User: My target is the RecQ mediated genome instability protein 1 N-terminal domain-containing protein from Oomycota, possibly just one domain of it.

Target sequence: MSSRSQPKKLTLTRVKDLSPALSNKEINVKVIVLESNAKDEANASNNATLLVGDDSGCVSLVLPKTAALHVRLGDILQLAGTQLVLKSNRVYLWGGKVERVGEFLLLFKESANVSNITWVKDPTNPDVLIPGRNPAKRPKPQAAK

Starting minibinder, 74 residues: NNMSKEEREEAEYYKFDAEIIRLVAELSEEYGMTKNELYEIFFDVSEEASADVPFDEYLERFKEEAKKVAKAQQ

Backbone model:
Amino acid sequence: MSSRSQPKKLTLTRVKDLSPALSNKEINVKVIVLESNAKDEANASNNATLLVGDDSGCVSLVLPKTAALHVRLGDILQLAGTQLVLKSNRVYLWGGKVERVGEFLLLFKESANVSNITWVKDPTNPDVLIPGRNPAKRPKPQAAK
Amino acid sequence: NNMSKEEREEAEYYKFDAEIIRLVAELSEEYGMTKNELYEIFFDVSEEASADVPFDEYLERFKEEAKKVAKAQQ
């Protein structure tokens, strides 16, 4: 009889949950574009770095510059099959199928930039990476003039 | 053909993205490197390449750099 066509539903990962443990897994995110250096004349690279975010945080996304030039600030992107890359102990997203799904405003959290987390080996289990240094609030030392 | 410039550039990007995924998997098996190590090499190559570098040359630079790193790890 007739078959039903179902919309393909992606399992989305929230930005706050991005970690090196996802480096070998399919990652799909829905994010708003917050920043891009694709049109920056100082960027001579073949790549552009975008800052993208959802309501849980933001993260750096790297695309070839030609793909990034078709993406505008404020666009809502669905990234399918993006790759999580650990470079210099920091997490980035690379590539994937970029679909603009609208200019719908999402709540986002700029201060929780996951790419600022540095990942290091767990001393008790070196096959596992843990946050090694986050900017953590520390009491300022009280200093004489 | 009626494809816009934007549609052609998107098609080239998706082809390139698919080639990177395939190549990373092949090099990972060949050299015993993790996918993350290969993507890190890819980032380094891409950051050094000028915006005018065609995707095919970009892929070749990536392969050459991966081979060089693999030899240095032996």
């Amino acid at each position: 009889m007739s078959s039903r066509s179902q919309p393909k539903k992606l399992t989305l990962t929230r930005v706050k949950d991005l970690s090196p443990a996802l480096s070998n897994k399919e990652i799909n995110v829905k994010v708003i574009v917050l920043e891009s250096n694709a049109k920056d004349e100082a960027n001579a690279s073949n790549n552009a770095t975008l800052l993208v975010g959802d309501d849980s945080g933001c993260v750096s996304l790297v695309l070839p510059k030609t793909a990034a030039l078709h993406v505008r600030l404020g666009d809502i992107l669905q990234l399918a099959g993006t790759q999580l890359v650990l470079k210099s102990n920091r997490v980035y997203l690379w590539g994937g199928k970029v679909e603009r799904v609208g200019e719908f405003l999402l709540l986002f959290k700029e201060s929780a930039n996951v790419s600022n987390i540095t990942w290091v080996k767990d001393p008790t289990n070196p096959d596992v990476l843990i946050p090694g240094r986050n900017p953590a609030k520390r009491p300022k030392p009280q200093a004489a003039k | 053909n009626n494809m816009s410039k934007e549609e052609r550039e998107e098609a080239e990007y998706y082809k390139f993205d698919a080639e990177i995924i395939r190549l990373v998997a092949e090099l990972s098996e060949e050299y015993g490197m993790t996918k993350n190590e290969l993507y890190e090499i890819f980032f380094d190559v891409s950051e050094e390449a000028s915006a005018d570098v065609p995707f095919d040359e970009y892929l070749e630079r990536f392969k050459e750099e991966a081979k060089k790193v693999a030899k240095a790890q032996q």

Where does the binder sit?

Reply: It covers target strands bearing P64, V85, K87 and W94, a helix bearing A67 and H70, and loops around N46 and G96. Binder helices 1 and 2 supply most contacts, joined by a loop and helix 3. All structures and effects on binding here are computed rather than measured.

User: Binder E10, in helix 1, has no steady contact with the target. After E10L, does the binder attach better?

Reply: Yes, it is predicted to attach far better. L10 rests against target A67 and H70, while binder S46 loses a backbone hydrogen bond to target S45. Leucine probably covers a patch that suits a nonpolar group better than a charge. This variant becomes the parent sequence, the base for further mutations.

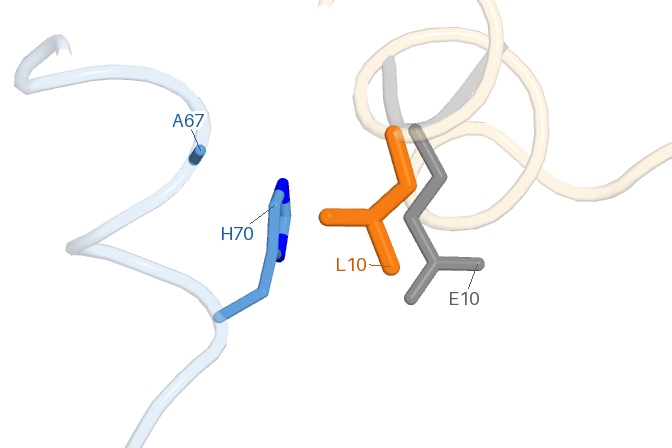
E10L beside target A67 and H70, with the old side chain gray, the new one orange and target residues blue. Each close-up shows one of several predicted models, with close polar atoms joined by dashes; the text follows the consensus of the predictions, so the two can differ.

User: Binder S46, in helix 2, hydrogen-bonds to target N47. Is S46A a downgrade from the parent sequence?

Reply: Yes, a predicted downgrade, so serine stays. Alanine only grazes target S45, N46 and N47. The nearby binder backbone gains hydrogen bonds to target N46, but these apparently cannot make up for the missing hydroxyl.

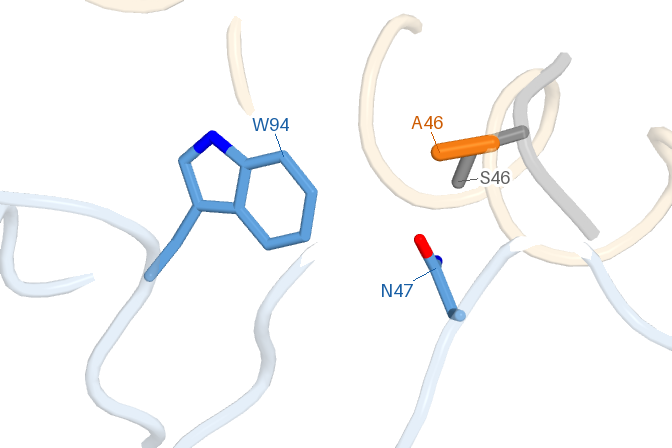
S46A with target N47 and W94.

User: Binder Y13, in helix 1, lies against target L63, P64, A67, G95 and G96, and hydrogen-bonds to the G96 backbone. How does Y13V affect the thermodynamic favorability of binding?

Reply: Computed favorability falls sharply, and Y13 is kept. The variant cannot be placed reliably on the target. Valine is presumably too short to span this patch, and it has no hydroxyl to offer.

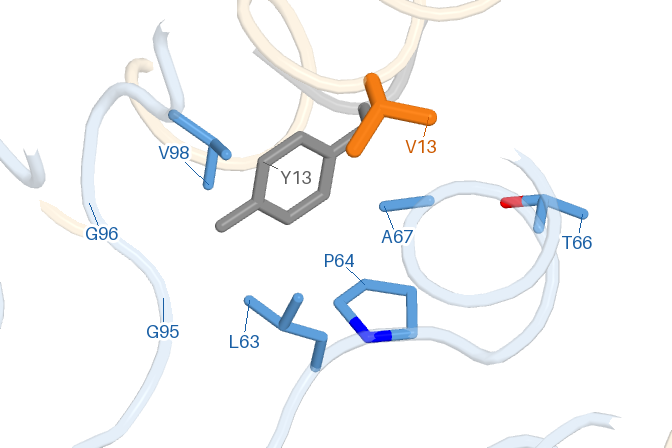
Y13V among target residues including P64, A67 and G96.

User: Binder D17, in helix 1, also hydrogen-bonds to the backbone of target G96. Does the D17E variant bind more tightly than the parent sequence?

Reply: No, predicted binding is far weaker, so D17 remains. No dependable bound arrangement emerges. Since the charge is unchanged, the likely problem is reach: an extra methylene could push the carboxylate out of position.

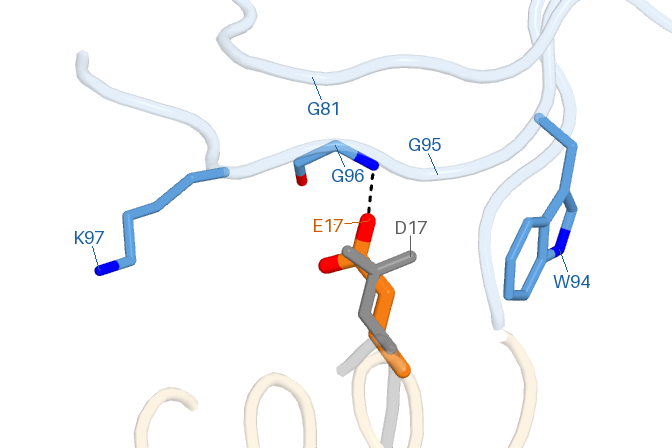
D17E near target G95, G96 and K97.

User: Binder E9, in helix 1, hydrogen-bonds to target H70. Does E9K make the binder attach better?

Reply: No, it is expected to attach far less well, and the mutation is dropped. Its position on the target is too uncertain to describe contacts. Lysine reverses the charge and cannot accept a hydrogen bond, which may make it a poor partner for the histidine.

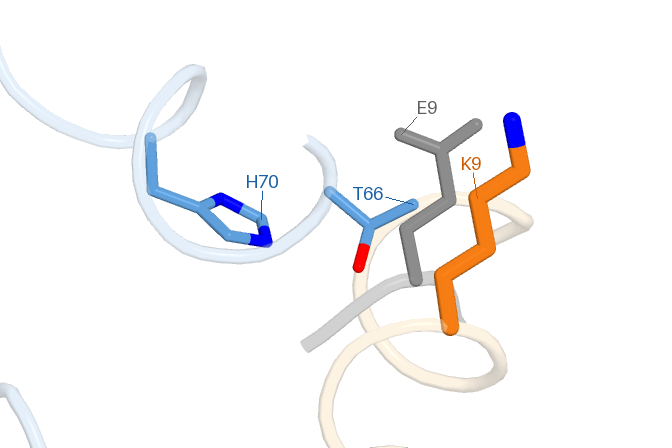
E9K with target T66 and H70.

User: Binder F43, in helix 2, sits against target V62, V85, K87 and W94. Should F43M count as a downgrade?

Reply: No, it is a predicted upgrade and enters the parent sequence. M43 keeps those contacts except V62, while binder I20 now meets target W94 and binder N36 meets target V85. A flexible nonpolar chain may let its neighbors settle more closely than a rigid ring does.

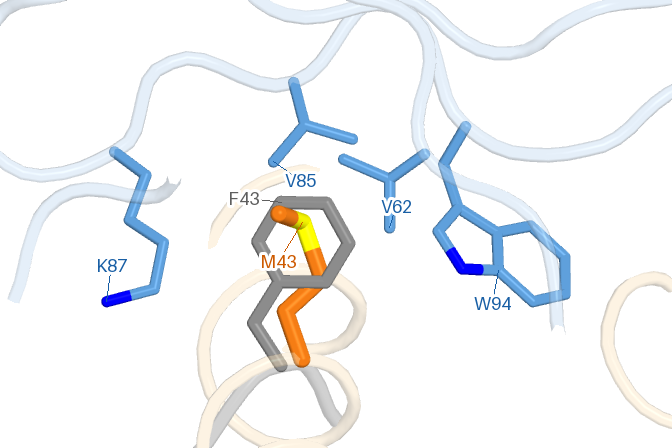
F43M with target V62, V85, K87 and W94.

User: Binder S46 now hydrogen-bonds to target N47 and, through its backbone, to target S45. What does S46Y do to the favorability of binding?

Reply: It goes down in the prediction, so S46 stays. Tyrosine leans on target N46, N47 and P64 without those hydrogen bonds. Despite some gains elsewhere, binder A49 loses its backbone bond to target N46, and binder Y39 loses contact with target W94. Together with S46A, this suggests the position needs something both small and polar.

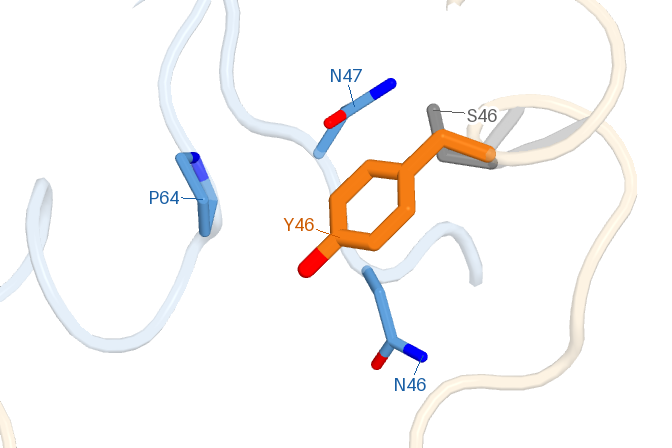
S46Y with target N46, N47 and P64.

User: Binder D17 touches target G96 as well as bonding to its backbone. Does the D17G variant bind more tightly?

Reply: No, modelled binding is far weaker, and aspartate is retained. There is no trustworthy pose to inspect. Glycine removes the carboxylate and may also loosen helix 1. Alongside D17E, this points to a need for aspartate's particular geometry.

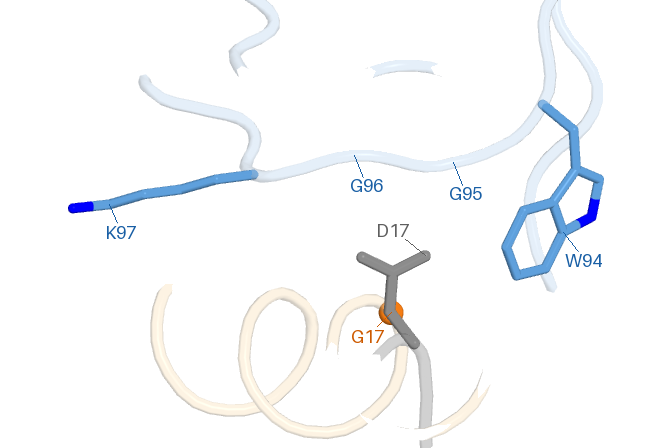
D17G near target W94, G95, G96 and K97.

User: Binder F55, in helix 3, rests on target P64. Is attachment better after F55H?

Reply: No, predicted attachment is worse, so F55 stays. Histidine merely brushes target T66, and binder F16 loses contact with target W94. Proline's nonpolar ring probably pairs better with phenylalanine than with a smaller, more polar ring.

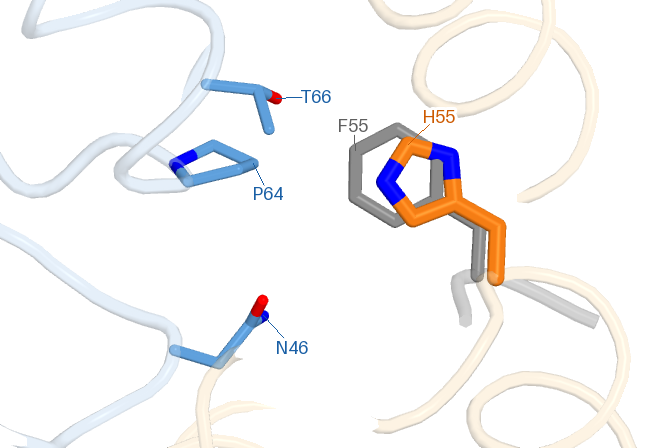
F55H with target N46, P64 and T66.

User: Binder L10 lies against target A67 and H70. Is L10Q a downgrade from the parent sequence?

Reply: Yes, a large predicted downgrade, and leucine is kept. Glutamine finds no lasting contact, and binder M43 loses its contact with target W94. Both glutamate and neutral glutamine trail leucine, so nonpolar packing seems to matter beyond simply removing a charge.

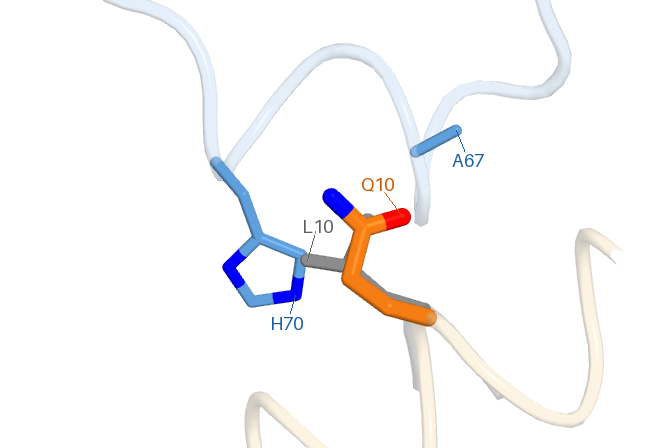
L10Q beside target A67 and H70.

User: Binder F16, in helix 1, touches target P64 and W94. How does F16Y affect the favorability of binding?

Reply: It is computed to go down, so F16 remains. Tyrosine keeps the P64 contact but loses W94. Its added hydroxyl may shift the ring or be costly to bury without a partner.

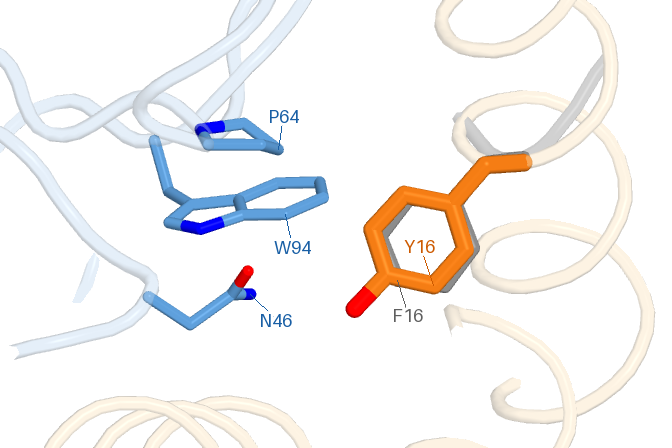
F16Y with target N46, P64 and W94.

User: Binder N36, in helix 2, contacts target V85 and L86 and hydrogen-bonds to the L86 backbone. Does the N36Q variant bind more tightly?

Reply: No, binding is predicted to be far weaker, and N36 stays. Glutamine still touches L86 but loses V85 and the hydrogen bond. Binder Y39 and M43 both lose target W94, although M43 gains target V62 and binder E47 forms a salt bridge with target K87. The longer amide probably misses the backbone and shifts helix 2.

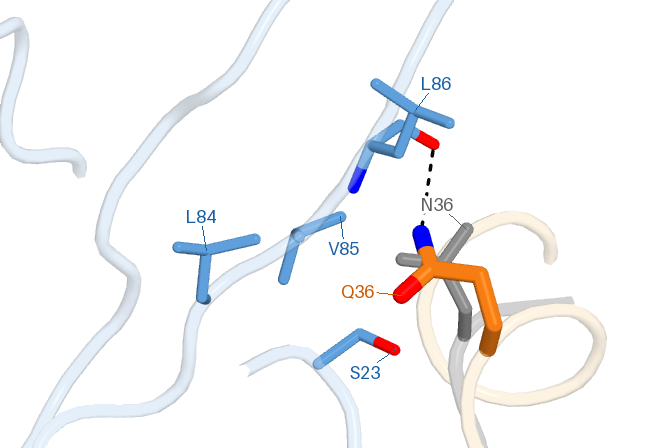
N36Q with target S23, L84, V85 and L86.

User: Binder I21, in helix 1, only grazes target Q83. Does the binder attach better with I21K?

Reply: Yes, it is predicted to attach better, and K21 joins the parent sequence. Lysine hydrogen-bonds to the backbone of target G81, and binder E47 gains a salt bridge with target K87. These polar links apparently outweigh the contacts that binder I20 and Y39 lose with target W94.

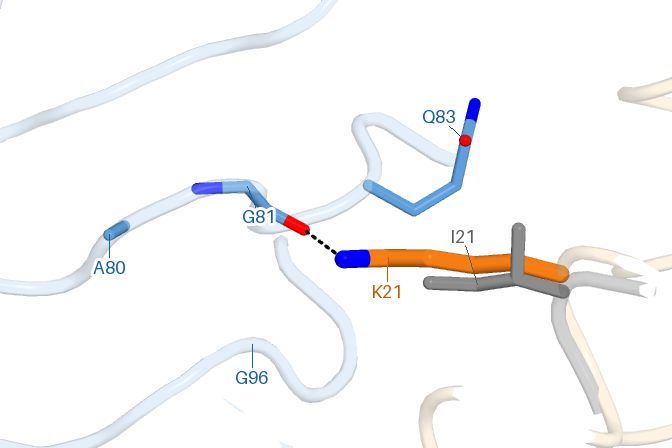
I21K near target A80, G81 and Q83.

User: Binder E9 both touches and hydrogen-bonds to target H70. Would E9D be a downgrade?

Reply: No, the prediction is essentially a lateral move, and the parent sequence keeps E9. Aspartate preserves both interactions, though binder L10 loses contact with H70. Set beside E9K, this suggests that the acidic group matters more here than its reach.

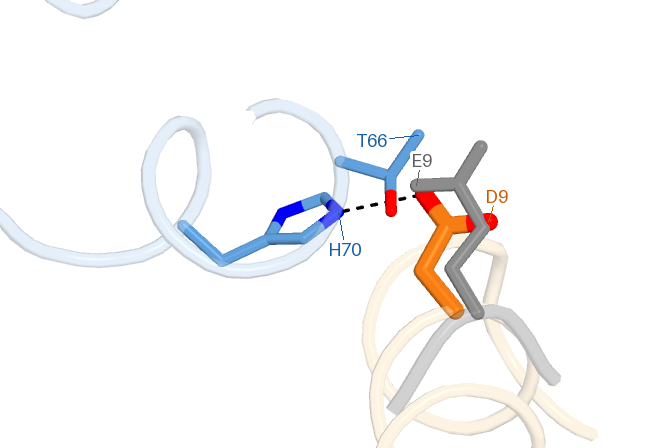
E9D with target T66 and H70.

User: Binder M43 lies against target V85, K87 and W94. How does the favorability of binding respond to M43Y?

Reply: Predicted favorability drops, so methionine stays. Tyrosine touches target V62, K87 and Y92, giving up V85 and W94, and binder E47 loses its salt bridge to K87. Both aromatic residues trail methionine, consistent with a site that prefers flexibility.

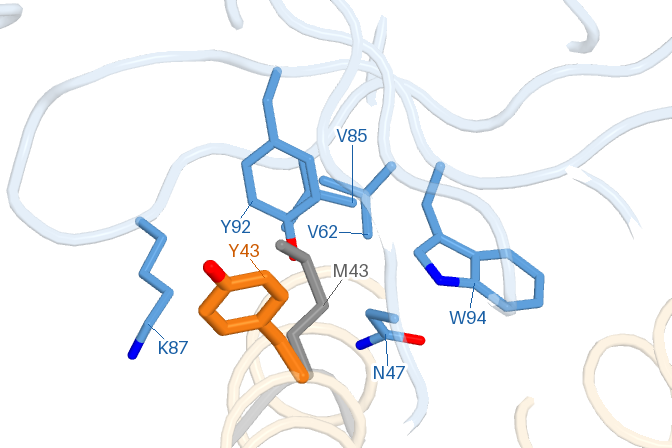
M43Y among target V62, V85, K87, Y92 and W94.

User: Binder I20, in helix 1, currently makes no consistent target contact. Does the I20Q variant bind more tightly than the parent sequence?

Reply: Yes, it is predicted to bind more tightly, and Q20 is carried forward. Glutamine lies against target W94 and hydrogen-bonds to it. Binder Y39 regains W94, the binder M43 backbone bonds to target N47, and binder S46 bonds to target N46. Binder F16 and F42 lose W94, and F16 also loses target P64. The amide plausibly gives the tryptophan a polar partner that isoleucine cannot supply.

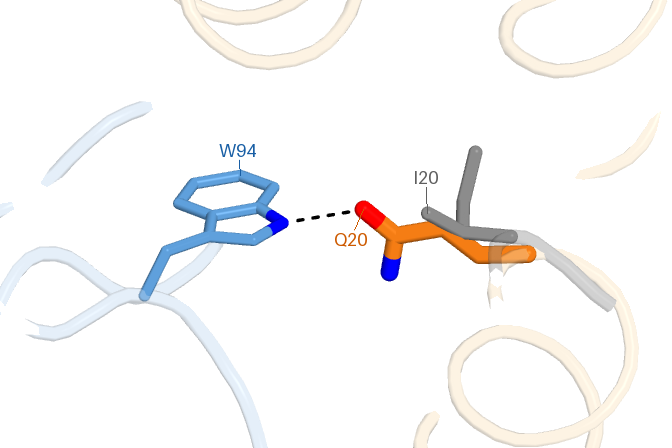
I20Q beside target W94.

User: Which design is best overall?

Reply: The one combining E10L, I20Q, I21K and F43M. It is predicted to bind far better than the start, with a confidently modelled interface.

Final sequence: NNMSKEERELAEYYKFDAEQKRLVAELSEEYGMTKNELYEIFMDVSEEASADVPFDEYLERFKEEAKKVAKAQQ

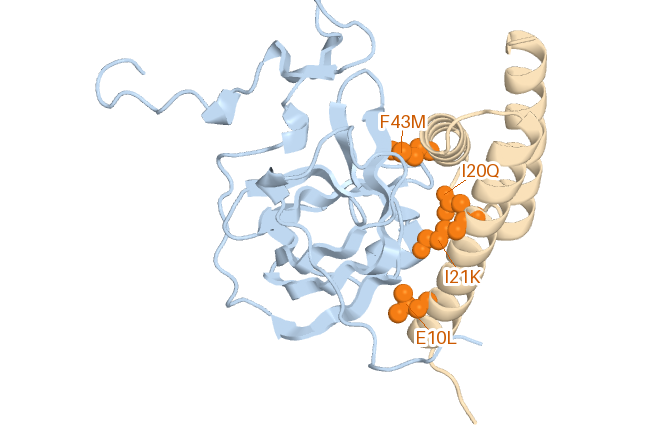
The final complex, with the target pale blue, the binder pale orange and side chains that differ from the start as orange spheres.

User: What does this target want from a binder?

Reply: On binder helix 1, the predictions favor an acidic residue at 9 and nonpolar leucine at 10, both facing target H70. Tyrosine at 13 and aspartate at 17 engage the target G96 backbone. Glutamine at 20 partners target W94, while lysine at 21 reaches the target G81 backbone and, in the final model, forms a salt bridge with target E26.

On helix 2, they favor asparagine at 36 for the target L86 backbone, flexible methionine at 43 against target V85 and W94, and small, polar serine at 46 beside target N47. Phenylalanine is preferred at binder 55, against target P64, and at 16, although F16's contacts fade in the final model.

The predictions argue against lengthening binder residues 17 or 36, trimming 13 or 17, placing lysine at 9, making 10, 16 or 55 more polar, putting aromatic rings at 43 or 46, and removing the hydroxyl at 46.